Mutations in a minibinder against a Bacillota phage portal protein

The starting design was a helical minibinder of 67 residues, directed at a phage portal protein from Bacillota, or possibly one domain of it.

Target sequence: MTSKIKNAVTKAIHNLFGDDYAVYTAYTEQGFSEPCFIVEMFPLNVQSTNSFLDDETQTVRIRYVPKDISQDEFIDVAEKLRNLFLYNPLVLSDGMRIRSFSIDFSLENYTLVTELVYNYTIKVRNESTYDKAEDLILGGDL

Starting design: SMPRQIIRAAEEDGVDPDRVLAVVDEAERTQSTEPIYRFIAEHPDLPKVRERLEQIAGILEELKRLN

Binder helices 1 and 2 gathered around the target loop residue Y110. Helix 4 ran across a largely hydrophobic surface formed by target I69, F74, I75, F105, L107 and L112, while binder E28, Q31 and N67 hydrogen-bonded to the target backbone between F105 and Y110. All structures and outcomes here come from a predictive model, and real binding may differ. The starting design served as the first lead.

(1) The first candidate combined P3->Y and E28->W. Binder P3 had rested on target Y110, while E28 had touched target L107 and E108 and hydrogen-bonded to the backbone of N109 and Y110. Predicted binding was sharply down against the current lead. No reliable pose emerged, possibly because two large aromatic side chains crowded the target loop.

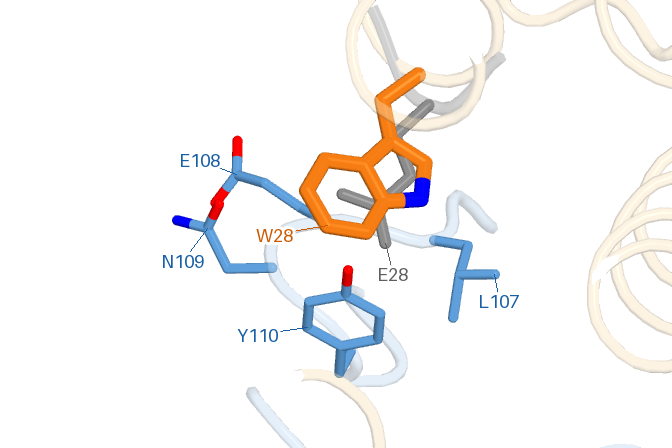
E28->W near target L107 to Y110, with the old side chain gray, the new one orange and target residues blue. In every panel, a dashed line is a polar contact in that particular model; some don't hold up in repeat predictions, and the text doesn't count them.

(2) I6->R, L21->M, E28->L and L63->K were made together. I6 had contacted target Y110, L21 had grazed it, E28 had bonded to that loop's backbone, and L63 had lain against target F105, S106 and L112. Predicted affinity was severely compromised, and the binder could not be placed with confidence. Charges at hydrophobic sites and a leucine side chain unable to hydrogen-bond were both plausible causes.

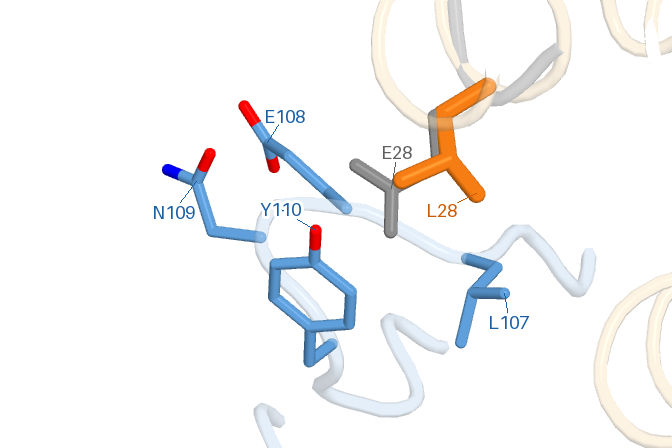
E28->L laid onto the lead's pose, beside target L107 to Y110.

(3) L60->N and E62->R altered helix 4, where L60 had touched target L107 and E62 target I75. The expected affinity roughly equaled that of the current lead, which was retained. N60 still reached L107, and R62 kept the I75 contact while adding a hydrogen bond to target Q71 and a salt bridge with D72. Losses elsewhere, including the bond from binder E28 to the Y110 backbone, may have offset these gains.

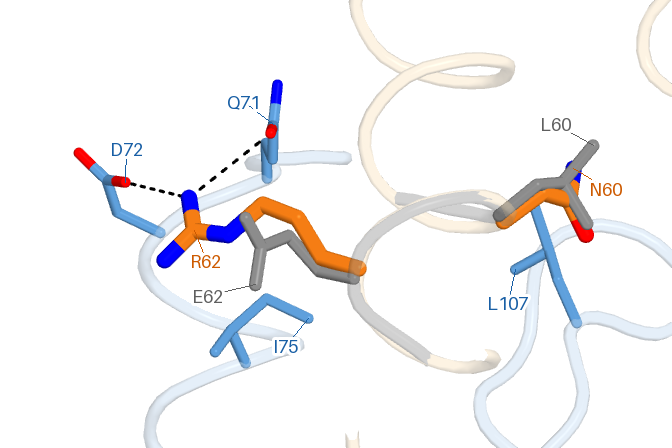
E62->R and L60->N with target Q71, D72, I75 and L107.

(4) M2->P replaced a methionine at the start of helix 1 that had lain against target I69 and Y110. Modelled binding improved over the current lead, and this candidate took its place. P2 kept both contacts and added target D68, although binder Q5 lost its hydrogen bond to that residue. Proline suits the first turn of a helix, and its rigid ring probably fitted the target loops at less cost than a flexible methionine.

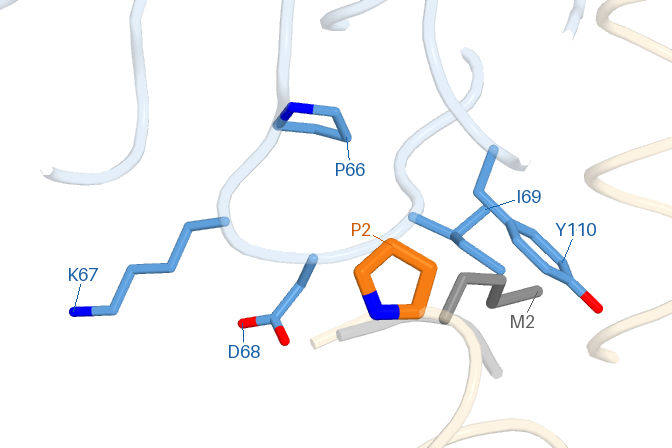
M2->P with target P66 to I69 and Y110.

(5) E54->S changed a helix 4 residue that had only brushed target Q71. Applied to the current lead, it was predicted to be about neutral and was not kept. Serine was equally peripheral, suggesting that the glutamate's charge contributed little.

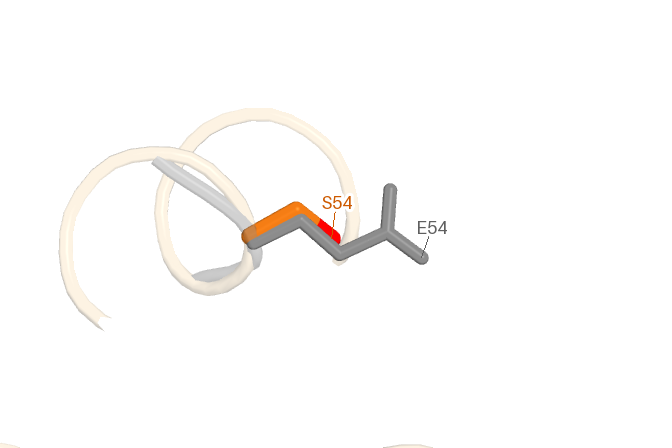
E54->S, with no target residue close enough to be drawn.

(6) Q55->M, I59->K, E62->F and L66->K all fell in helix 4. Q55 had skirted target I69 to Q71, I59 had contacted Q71, F74 and L107, E62 had met I75, and L66 had lain against E79 and F105. Computed binding fell far below the current lead's, with no dependable pose. Burying lysine beside target F74 and L107 was a likely liability, though it was not tested alone.

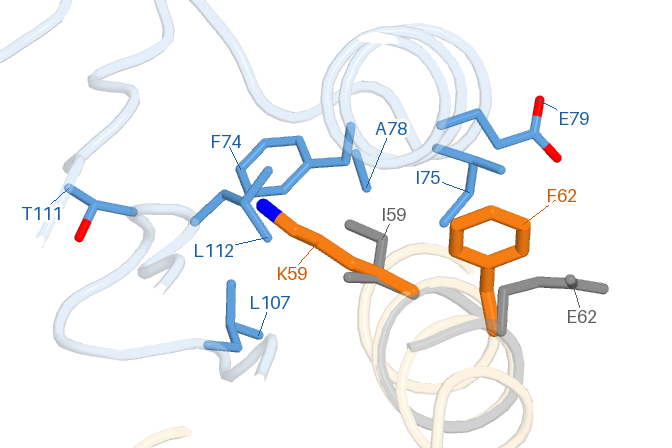
I59->K and E62->F laid onto the lead's pose, near target F74, I75, E79 and L107.

(7) This candidate paired P2->Y with I59->L. P2 had touched target D68, I69 and Y110, and I59 target Q71, F74 and L107. Predicted affinity was heavily compromised. L59 kept the same partners, but Y2 made no lasting contact, binder Q5 lost its hold on target D68 and I69, and binder R65 lost its salt bridge with target E79. The pattern suggested that tyrosine had unseated the start of helix 1, without excluding a cost from leucine.

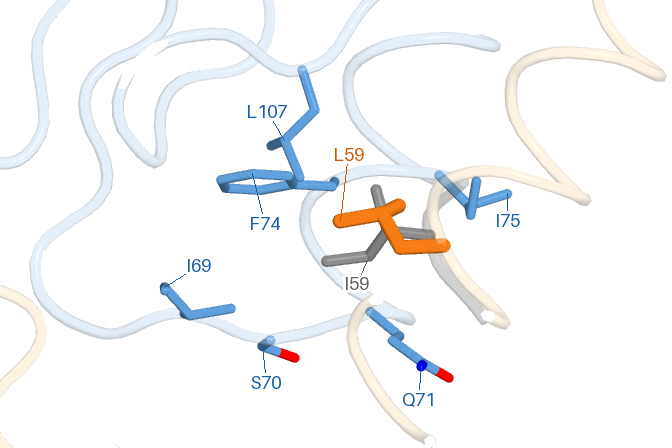
I59->L among target I69 to Q71, F74, I75 and L107.

(8) P2->Y, Q5->L, E28->N and N67->R were combined. P2 had rested on target D68, I69 and Y110, and the other three had hydrogen-bonded to the target backbone: Q5 at I69, E28 at N109 and Y110, and N67 at F105. The expected affinity trailed far behind the current lead's, and the model settled on no trustworthy pose. Disturbing polar anchors across the whole interface may have been responsible.

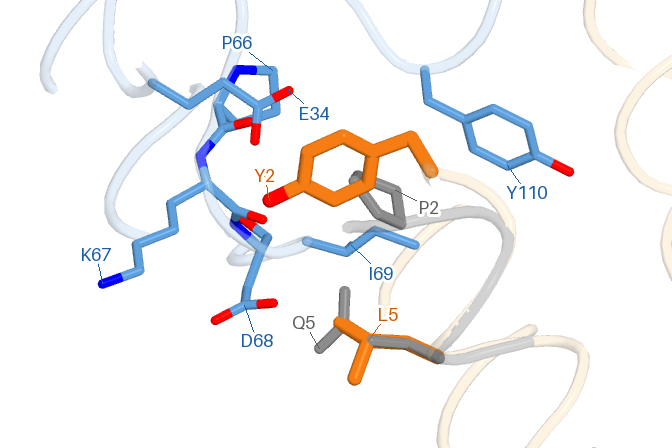
P2->Y and Q5->L laid onto the lead's pose, near target P66 to I69 and Y110.

(9) P3->N and E28->K replaced the proline against target Y110 and the glutamate bonded to the N109 and Y110 backbone. Modelled binding deteriorated greatly versus the current lead, leaving the pose uncertain. Lysine might have complemented target E108, but it cannot accept hydrogen bonds from backbone amides, and asparagine offered Y110 a less hydrophobic surface. Either could have mattered.

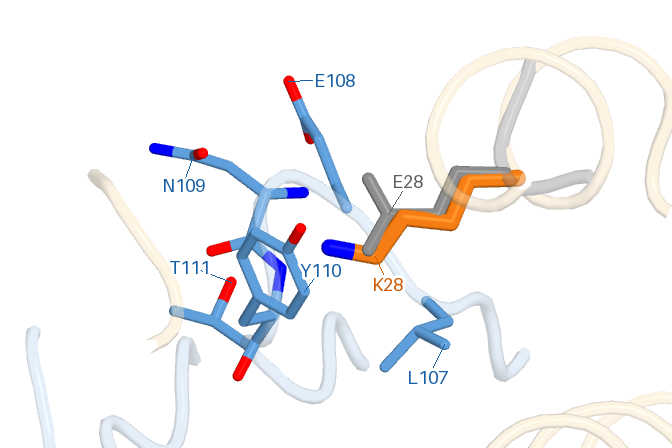
E28->K laid onto the lead's pose, beside target L107 to T111.

(10) P3->M and E28->N revisited the same two contacts with the target's Y110 loop. Applied to the current lead, they were predicted to disfavor binding strongly. M3 still met Y110, but N28 only grazed target L107 and N109 and made neither backbone hydrogen bond, while binder Q31 lost its bond to L107. Asparagine, one carbon shorter than glutamate, probably could not reach, although the effect of M3 was not isolated.

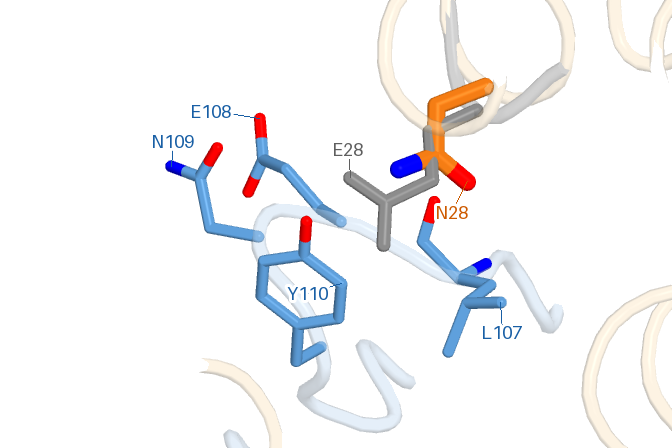
E28->N with target L107 to Y110.

(11) S1->D changed the binder's first residue, whose backbone had hydrogen-bonded to that of target K67. Predicted binding was essentially flat, and the current lead stood. D1 kept that bond and added another from its backbone to target D68. Since both used the main chain, the side chain apparently mattered little.

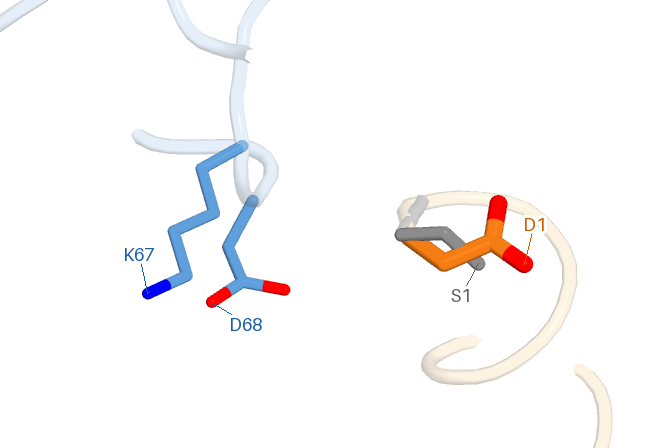
S1->D with target K67 and D68.

(12) Q31->P replaced a loop residue that had touched target S106 and hydrogen-bonded to the L107 backbone. Computed affinity was about unaltered, and the mutation was not adopted. P31 made no persistent contact, but binder Q5 bonded to target D68, and binder L21 and I56 settled against Y110. Either these gains compensated or the original bond was worth little.

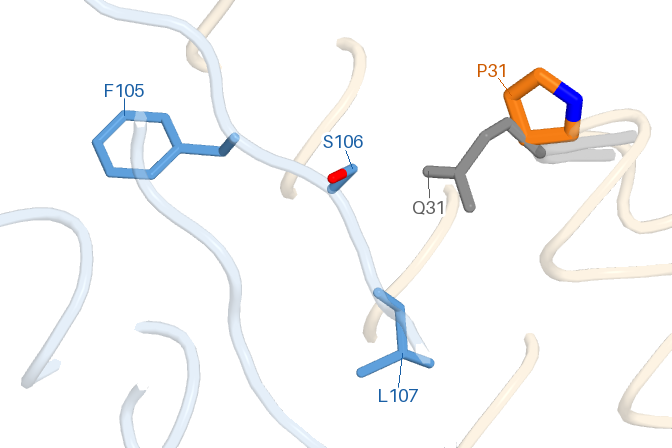
Q31->P with target F105, S106 and L107.

(13) I59->M was paired with N67->L. I59 had contacted target Q71, F74 and L107, while N67 had touched D104 and bonded to the F105 backbone. The expected affinity trailed that of the current lead. M59 no longer reached L107, and L67 lay against target I103 and F105 without the hydrogen bond. Either loss could explain the decline.

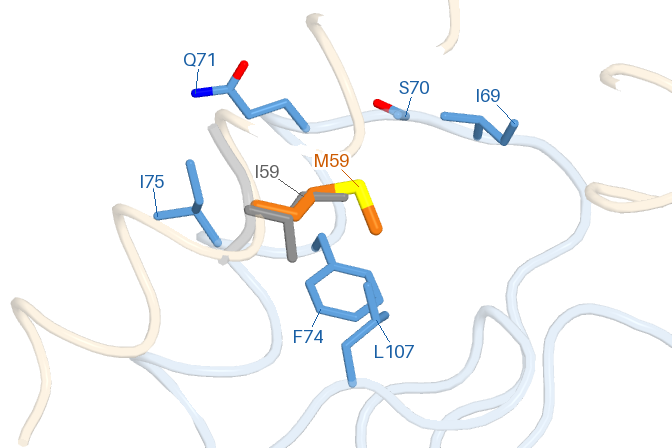
I59->M among target I69 to Q71, F74, I75 and L107.

(14) R4->A and E28->Q came together. R4 had made no sustained target contact, whereas E28 had touched target L107 to N109 and bonded to the N109 and Y110 backbone. Modelled binding improved, and both mutations entered the current lead. A4 stayed clear of the target, Q28 kept both hydrogen bonds, and binder L66 gained contact with target A78 and R82. Glutamine plausibly preserved the reach of glutamate without placing a negative charge near target E108, though R4->A may also have contributed.

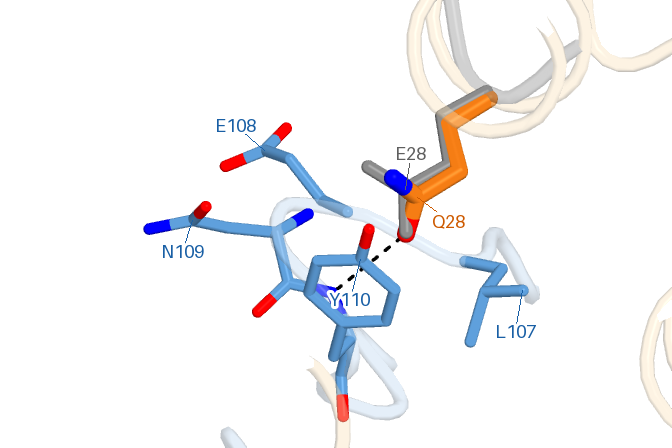
E28->Q with target L107 to Y110.

(15) I6->V shortened a helix 1 side chain that had rested on target Y110. It was predicted to be roughly binding-neutral, so the current lead kept isoleucine. V6 maintained the contact, suggesting that either branched hydrophobic residue sufficed.

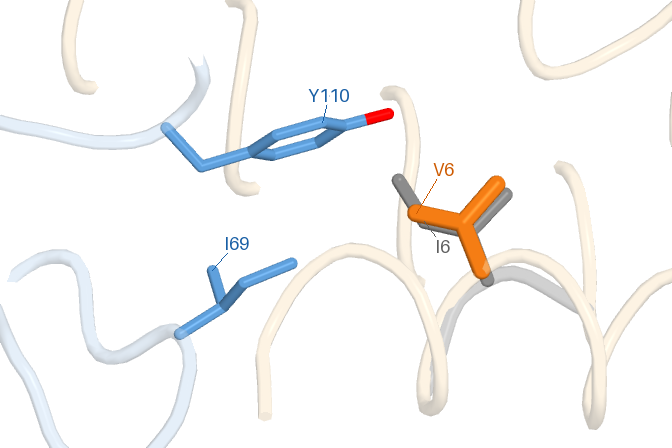
I6->V with target I69 and Y110.

(16) This candidate carried V24->I, I59->H, R65->Y and L66->I. V24 had touched target Y110, I59 had contacted Q71, F74 and L107, R65 had formed a salt bridge with E79, and L66 had lain against A78, E79, R82 and F105. Predicted binding was far down against the current lead, and no credible pose was found. A polar ring in the hydrophobic patch and removal of the salt bridge were possible reasons.

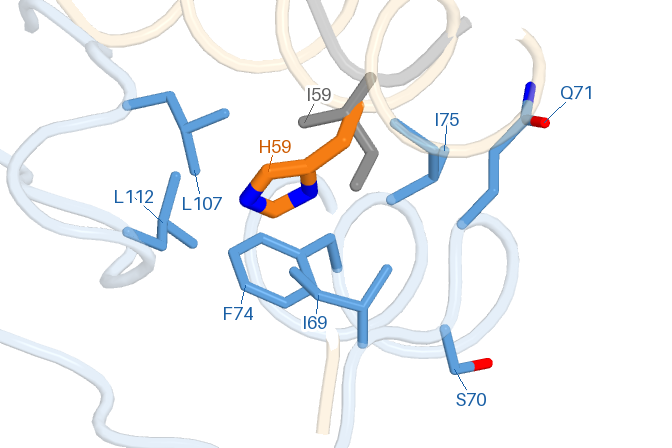
I59->H laid onto the lead's pose, near target I69, F74, L107 and L112.

(17) I7->A, L21->F, V23->A and T33->S were introduced together. Only L21 had been in even slight contact with the target, at Y110. Computed affinity improved, and all four were carried into the current lead. F21 remained marginal and the others stayed off the target, but binder Q55 gained a bond to the target Q71 backbone, and binder I56 and I59 reached target I69. Repacking within the binder may have shifted helix 4, though no direct contact explained the gain.

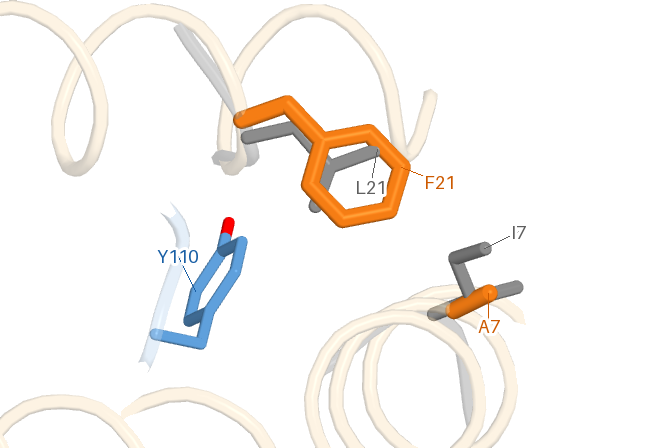
L21->F and I7->A with target Y110.

(18) P2->N was combined with E54->G. P2 had rested on target D68, I69 and Y110, and E54 had brushed Q71. The expected affinity fell short of the current lead's. N2 touched I69 and Y110 and bonded to the I69 backbone, but binder S1 lost its bonds to target K67 and D68, and binder Q5 left D68. Losing the rigid proline probably loosened the N-terminus, and glycine may also have destabilized helix 4.

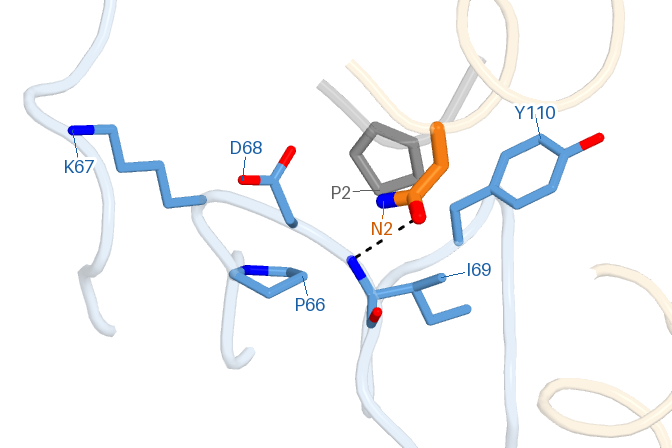
P2->N with target P66 to I69 and Y110.

(19) F21->Y and Q28->H changed helix 2, where F21 had grazed target Y110 and Q28 had touched L107 and bonded to the N109 and Y110 backbone. Modelled binding deteriorated versus the current lead. Y21 stayed peripheral, while H28 touched all of target L107 to Y110 but bonded only to N109. Broader contact apparently did not replace the lost hydrogen bond, though the added hydroxyl of Y21 could also have carried a cost.

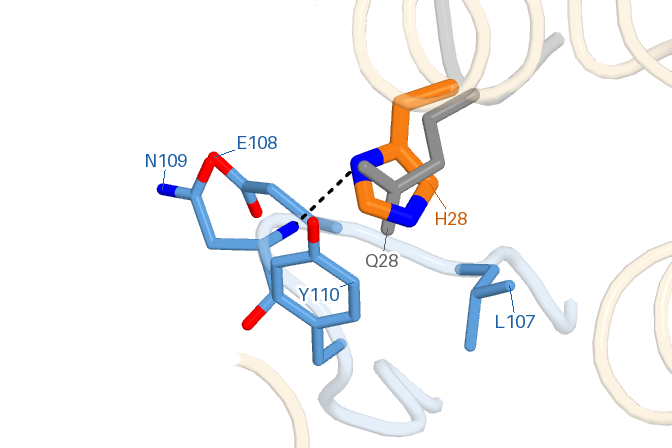
Q28->H with target L107 to Y110.

The best design was candidate 17, carrying M2->P, R4->A, I7->A, L21->F, V23->A, E28->Q and T33->S. Its interface was modelled with confidence, and its predicted binding was far better than that of the starting design.

Final design: SPPAQIARAAEEDGVDPDRVFAAVDEAQRTQSSEPIYRFIAEHPDLPKVRERLEQIAGILEELKRLN

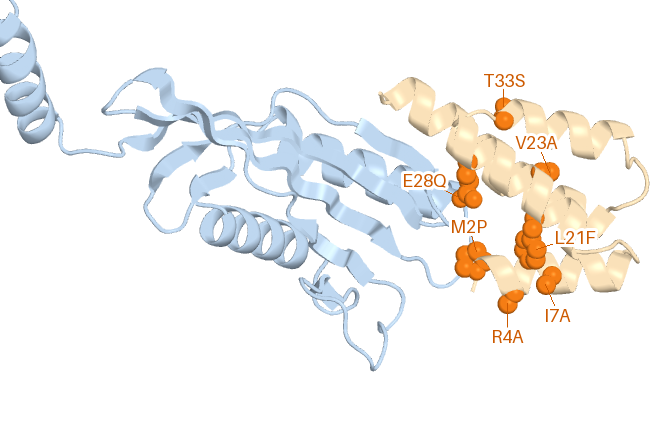
The final complex, with the target pale blue, the binder pale orange and side chains that differ from the start as orange spheres.

The predictions favored compact nonpolar side chains around target Y110: proline at binder positions 2 and 3, isoleucine or valine at 6, and valine at 24. Proline 2, which also met target D68 and I69, was the only gain traced to a single mutation. At binder position 28 they favored glutamine, uncharged and long enough to bond to the backbone of both target N109 and Y110. On helix 4, the preferred designs kept I59, L63 and L66 against target F74, F105, L107 and L112, flanked by the salt bridge from binder R65 to target E79 and the bond from binder N67 to the F105 backbone. Binder positions 1, 31, 54, 60 and 62 tolerated some change.

The predictions argued against tyrosine or asparagine at binder position 2, against shorter, aromatic, aliphatic or positively charged residues at 28, and against replacing I59 or putting charge into the hydrophobic face. These warnings all came from combined mutations, so the share of each remained uncertain.